# Minibinder substitutions against a DUF2947 domain-containing protein

The binder covered a surface of helices and loops on a DUF2947 domain-containing protein from Oceanospirillales, where aromatic and aliphatic side chains lay among charged ones, many of them acidic.

Target sequence: MNYIPLNKYRYLWFYQHQDMPVPAVDLEFIKPLTESRSLEIWTLNVSKDSLDASELEKDDWASQADTWIEKGFWQSAWDSDDTALPEQLADFIQWEGNTIVYFCYAGEHVVETTWDVFKRHWKNFLFLDDGSLLLGKKRKEVVQFQQNGSFSLGKRP

Starting minibinder, 92 residues: EIIAILARKIKRLAKYFVGNDDKEEVREAAYDFFSSRGFRKIVKDLFDQGFSTEEVTELFTKQFKKAMGDDDDAELELFTEVLRKFLEELKQ

The two are predicted to dock like this:
């Protein structure tokens, strides 16, 4: 089993806030992964030895300084009334809207969606922020949302 | 540093309180939020530094009050209730 039904997902409340509504058509594309499937995605794409996005191993690609190309600030945009993803981030990531993305809170906690859905509702995903990584399926570009309120833009191997 | 991270996390949670009239939903969301990997790490680090439960509670409620702008005591009471329940569970 790869997916948790959204109505049984512990963090469904991310997507139910009345001031930050997620329409039903977009909810169809928000697919929390089971713990086992999350671990498969994480182990293949992020780290074999750490499950903690903020404490990756020294030889993990995300721990390499050369991975990261640009830096920006997400917390002030999140705090604002503007719903748009920060322009610097959106300009760096030029994926087709139907690109499958993995928003990785931790090794056991990954949510699958599409690039368009993430762009529209990025604030909902970021109610919780533990150093989360955004990955695109078969894409090199990556984003890490740092707990200090900044984001890092880079390319994975 | 740890205080700045805490402040950011609590500010986002406070937004959930402001925009939601359903107290049971807010209680559940707050508990889930405190139970996250990042919050657990912050709390355990504070305990390891010698903070008491009361000192952690005071620190968190201070940040919540800043985020709410000295808002309704009922919201602060709910926040504090959930926080204390989480802290008691974590110490076990």

All structures and binding outcomes here were computed, and none was checked by experiment. Each variant was built on the best design so far, called the template, and compared with it.

## G to A at position 19, A to Q at 29, K to E at 41

The prediction was that these substitutions greatly weakened binding. In binder helix 3, K41 had formed salt bridges with target D52 and E55 and a hydrogen bond with S54, whereas E41 held no lasting contact. A19 lost a backbone hydrogen bond to target Q18, and Q29 added a hydrogen bond to target W13. The charge reversal was a plausible cause, though not isolated.

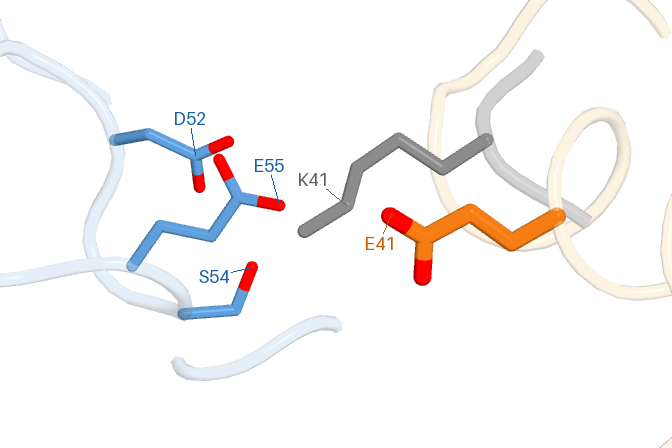
K to E at position 41 with target D52, S54 and E55 (old side chain gray, new orange, target blue). Each close-up shows one of several predicted models, with close polar atoms joined by dashes; a bond that most other predictions lack is treated as absent in the text.

## R to H at position 8, R to L at 12, G to Y at 38

Predicted binding after these substitutions was far weaker, and the binder could not be placed reliably. In the template, R12 of helix 1 lay against target W74 and W78 and paired with D129. Leucine cannot form that salt bridge, but any of the three changes could have contributed.

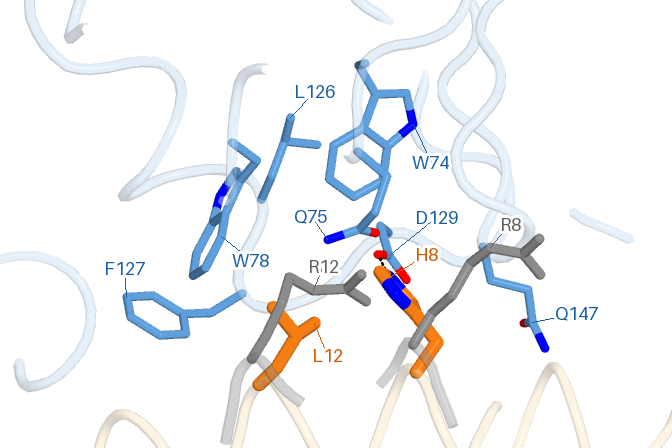
R to L at position 12 and R to H at 8, with target W74, Q75, W78 and D129.

## N to H at position 20, K to E at 41

Put simply, this pair made the modelled binder stick much less tightly. Binder position 20 only grazed the target before and after, while E41 put negative charge beside target D52 and E55. Repulsion was the likeliest explanation.

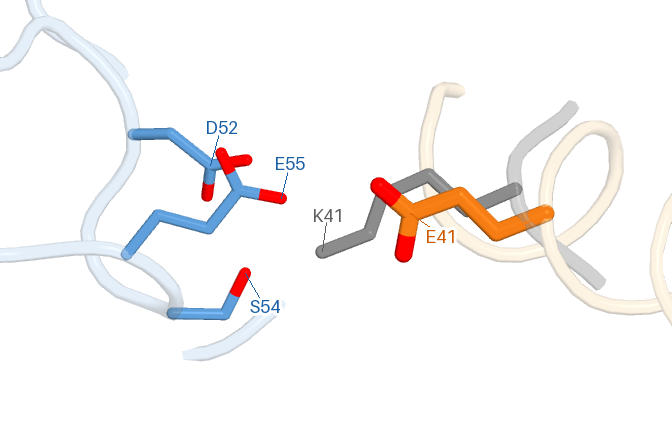
K to E at position 41, with target D52, S54 and E55.

## R to L at position 12, A to Y at 29, S to H at 36

Judged against the template, these substitutions sharply diminished predicted binding. No dependable placement emerged, leaving the new contacts unknown. Losing binder R12 was again a suspect, as was added bulk where A29 and S36 had met target W13 and L128.

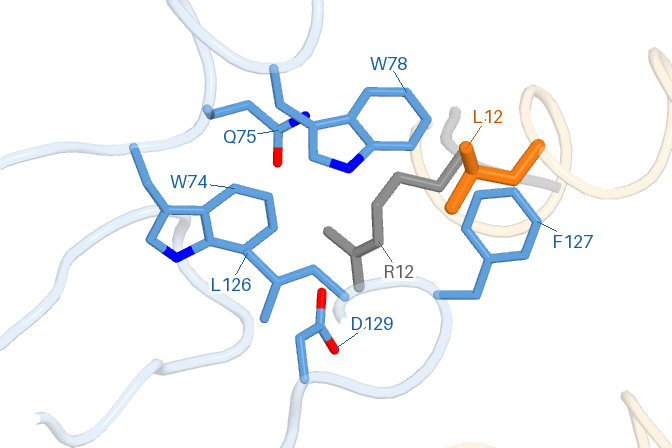
R to L at position 12, with target W74, W78 and D129.

## R to G at position 8, K to R at 15

In silico, this variant's affinity improved over the template. Binder R15 kept lysine's contact with target W78, hydrogen-bonded to its backbone and reached target M20. G8 gave up arginine's contacts with target N148 and only brushed Q75. The longer reach of R15 may have outweighed that loss. Both substitutions were carried forward.

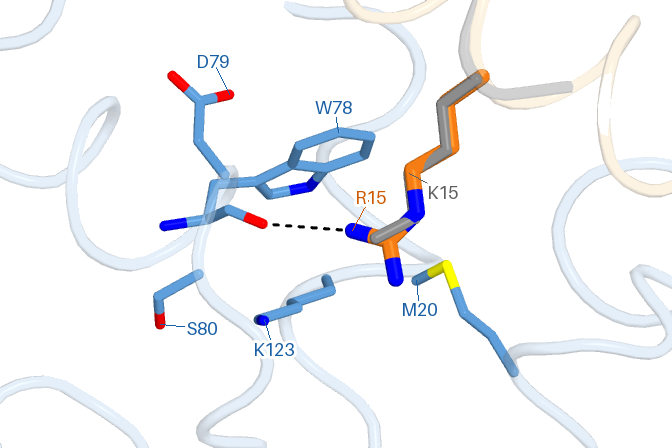
K to R at position 15, with target M20, W78 and K123.

## V to K at position 18, F to I at 33, S to D at 35

Following these substitutions, the binder was predicted to bind more strongly. In helix 2, I33 touched target L128 as well as W13, which phenylalanine had already contacted. D35 formed a salt bridge with target R10, which serine had hardly reached, while K18 made no stable contact. Either helix 2 change could explain the gain, and all three joined the template.

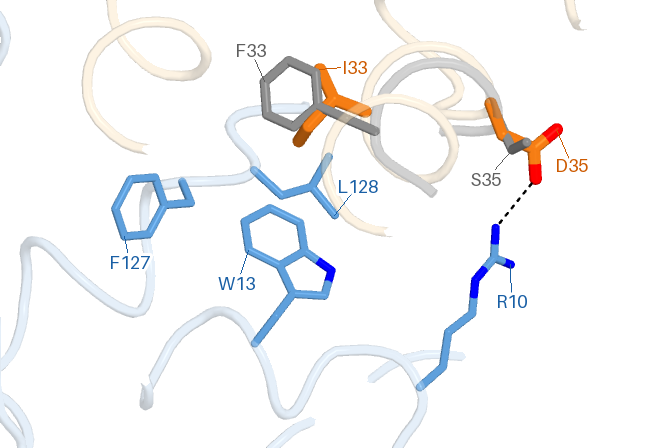
F to I at position 33 and S to D at 35, with target R10, W13 and L128.

## R to D at position 12, R to Y at 15, G to S at 38

These substitutions were expected to weaken binding severely. Binder D12 still hydrogen-bonded to target Q75, but sat near target D79 and D129, which probably repelled it. Y15 lost the bond to the target's W78 backbone. An added hydrogen bond from S38 to target D130 evidently did not compensate.

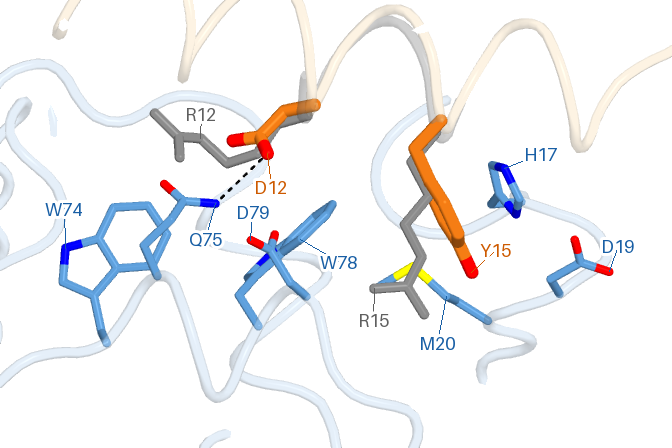
R to D at position 12 and R to Y at 15, with target Q75, W78 and D79.

## R to Y at position 12, Y to L at 16, N to F at 20

Computed binding after these changes was much weaker. Binder Y12 packed widely but traded the salt bridge to target D129 for a hydrogen bond. Y16 had touched target W13, H17 and F127, whereas L16 reached only W13. F20 added packing against target W13, Q16 and H17, suggesting that extra contact could not replace the lost charge or ring.

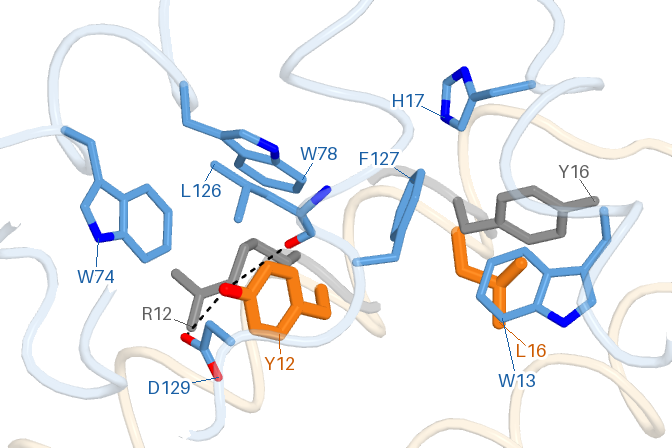
R to Y at position 12 and Y to L at 16, with target W13, W78, F127 and D129.

## K to N at position 9, Y to Q at 31, G to Q at 38

In short, this set made the binder stick far less tightly in the model. Neutral N9 kept a hydrogen bond to target Q147 but lost the salt bridges to D129 and D130. That probably mattered more than Q38's new bond to target S54. Binder position 31 remained peripheral.

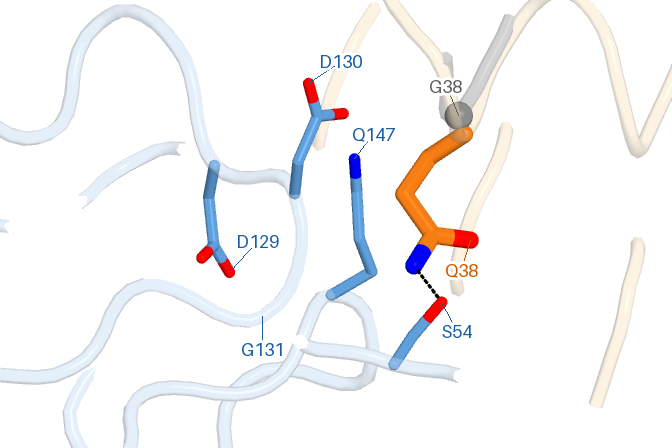
G to Q at position 38, with target S54, D130 and Q147.

## K to N at position 11, Y to N at 16, I to R at 33

Against the template, these substitutions conferred diminished predicted binding. Binder N11 replaced a salt bridge to target D79 with a hydrogen bond, and N16 lost target F127 and the bond to W13's backbone. R33 gained a salt bridge to target D129, apparently too little to offset those losses.

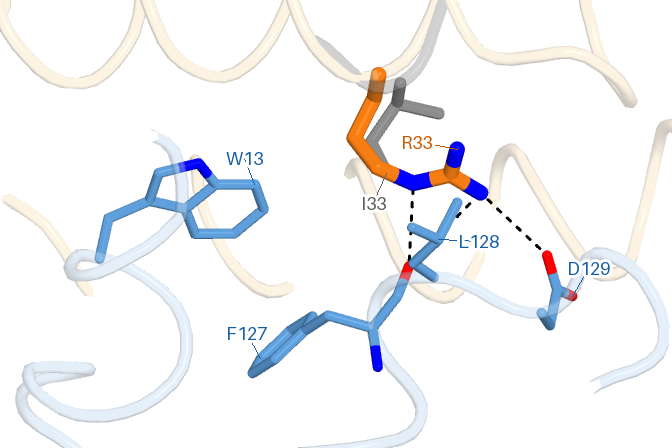
I to R at position 33, with target W13, F127, L128 and D129.

## D to P at position 32, I to M at 33

In silico, affinity declined relative to the template. Binder P32 lost aspartate's salt bridge to target R10 and hydrogen bond to W13, and proline may also have strained helix 2. The decline came despite M33 extending its packing to target Y11 and F14.

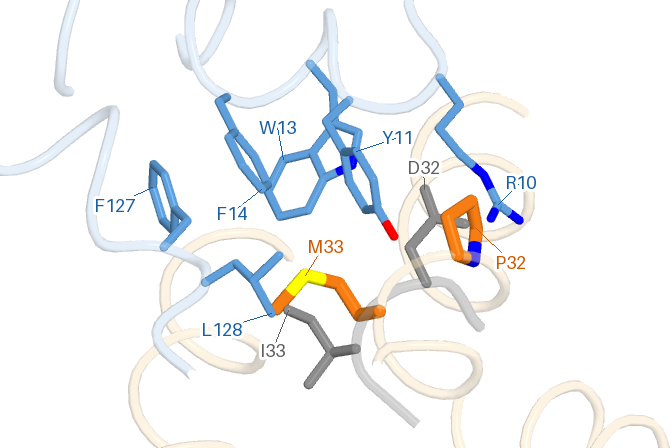
D to P at position 32 and I to M at 33, with target R10, Y11, W13 and F14.

## R to D at position 12, G to H at 38

Following this pair, the binder was predicted to bind far more weakly, with no trustworthy placement to inspect. Repulsion between binder D12 and the target's aspartates was plausible, as was crowding by binder H38.

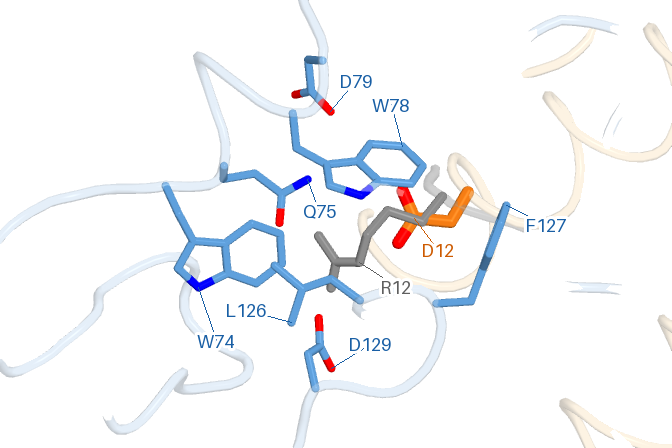
R to D at position 12, with target W78, D79 and D129.

## Y to F at position 31, I to L at 33

The prediction was that these substitutions left binding about unchanged. Binder L33 rested against target W13 and L128 as isoleucine had, and Y31 had offered little contact to lose. The template was kept.

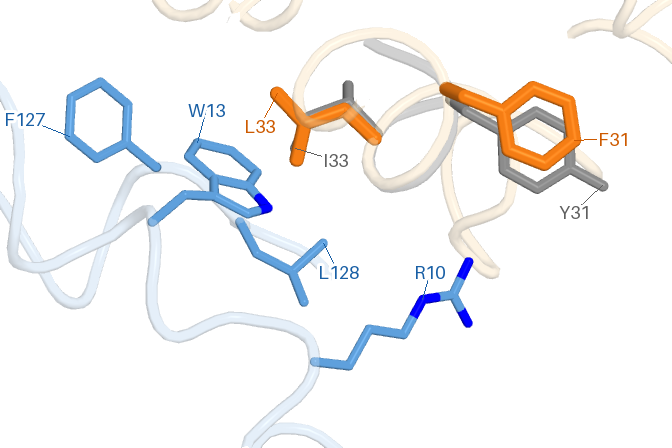
I to L at position 33 and Y to F at 31, with target R10, W13 and L128.

## E to N at position 25, K to L at 41

Modelled binding after this pair was about the same, so the template stayed. Binder L41 gave up the salt bridges to target D52 and E55, while N25 gained a hydrogen bond to target Q16. Either the bridges mattered little or the new bond compensated.

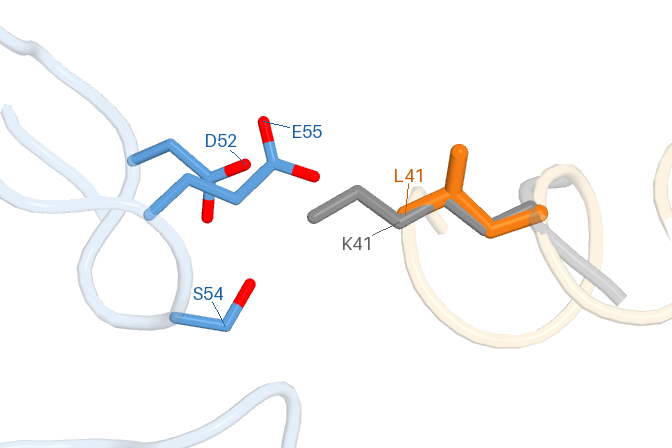
K to L at position 41, with target D52, S54 and E55.

## I to V at position 5, Y to E at 16, E to M at 25

Put simply, these substitutions greatly loosened the binder's predicted hold. V5 still touched target Q147, and M25 gained packing against target W13 and Q16. E16, however, lost target F127 and the bond to W13's backbone. Placing a charge among those rings was probably costly.

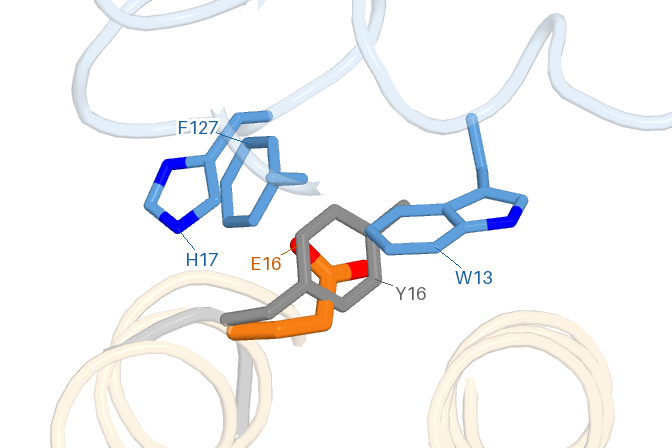
Y to E at position 16, with target W13, H17 and F127.

## The resulting design and what the target favored

The best design combined R to G at position 8, K to R at 15, V to K at 18, F to I at 33 and S to D at 35. Its interface was modelled with confidence, and its predicted binding far exceeded that of the start.

Final sequence: EIIAILAGKIKRLARYFKGNDDKEEVREAAYDIFDSRGFRKIVKDLFDQGFSTEEVTELFTKQFKKAMGDDDDAELELFTEVLRKFLEELKQ

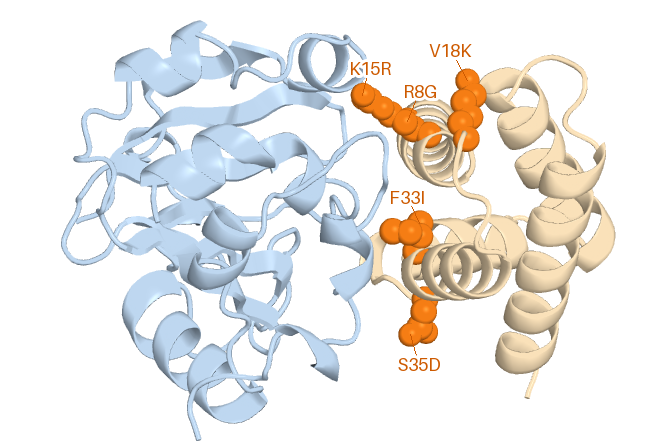
The final complex, with the target pale blue, the binder pale orange and substituted side chains as orange spheres.

On binder helix 1, the predictions favored positive side chains: K9 and K11 facing target aspartates, R12 spanning target W74, W78 and D129, and R15 beside target W78. They also favored aromatic Y16 against target W13, H17 and F127. On helix 2, they favored acidic D32 and D35 near target R10, and isoleucine or leucine at position 33 against target W13 and L128.

The binder changes to avoid appeared to be replacing K9, R12 or Y16, putting proline at position 32, and putting an acid at 41, where leucine was tolerated. Because substitutions always came in groups, each of these preferences remained an inference.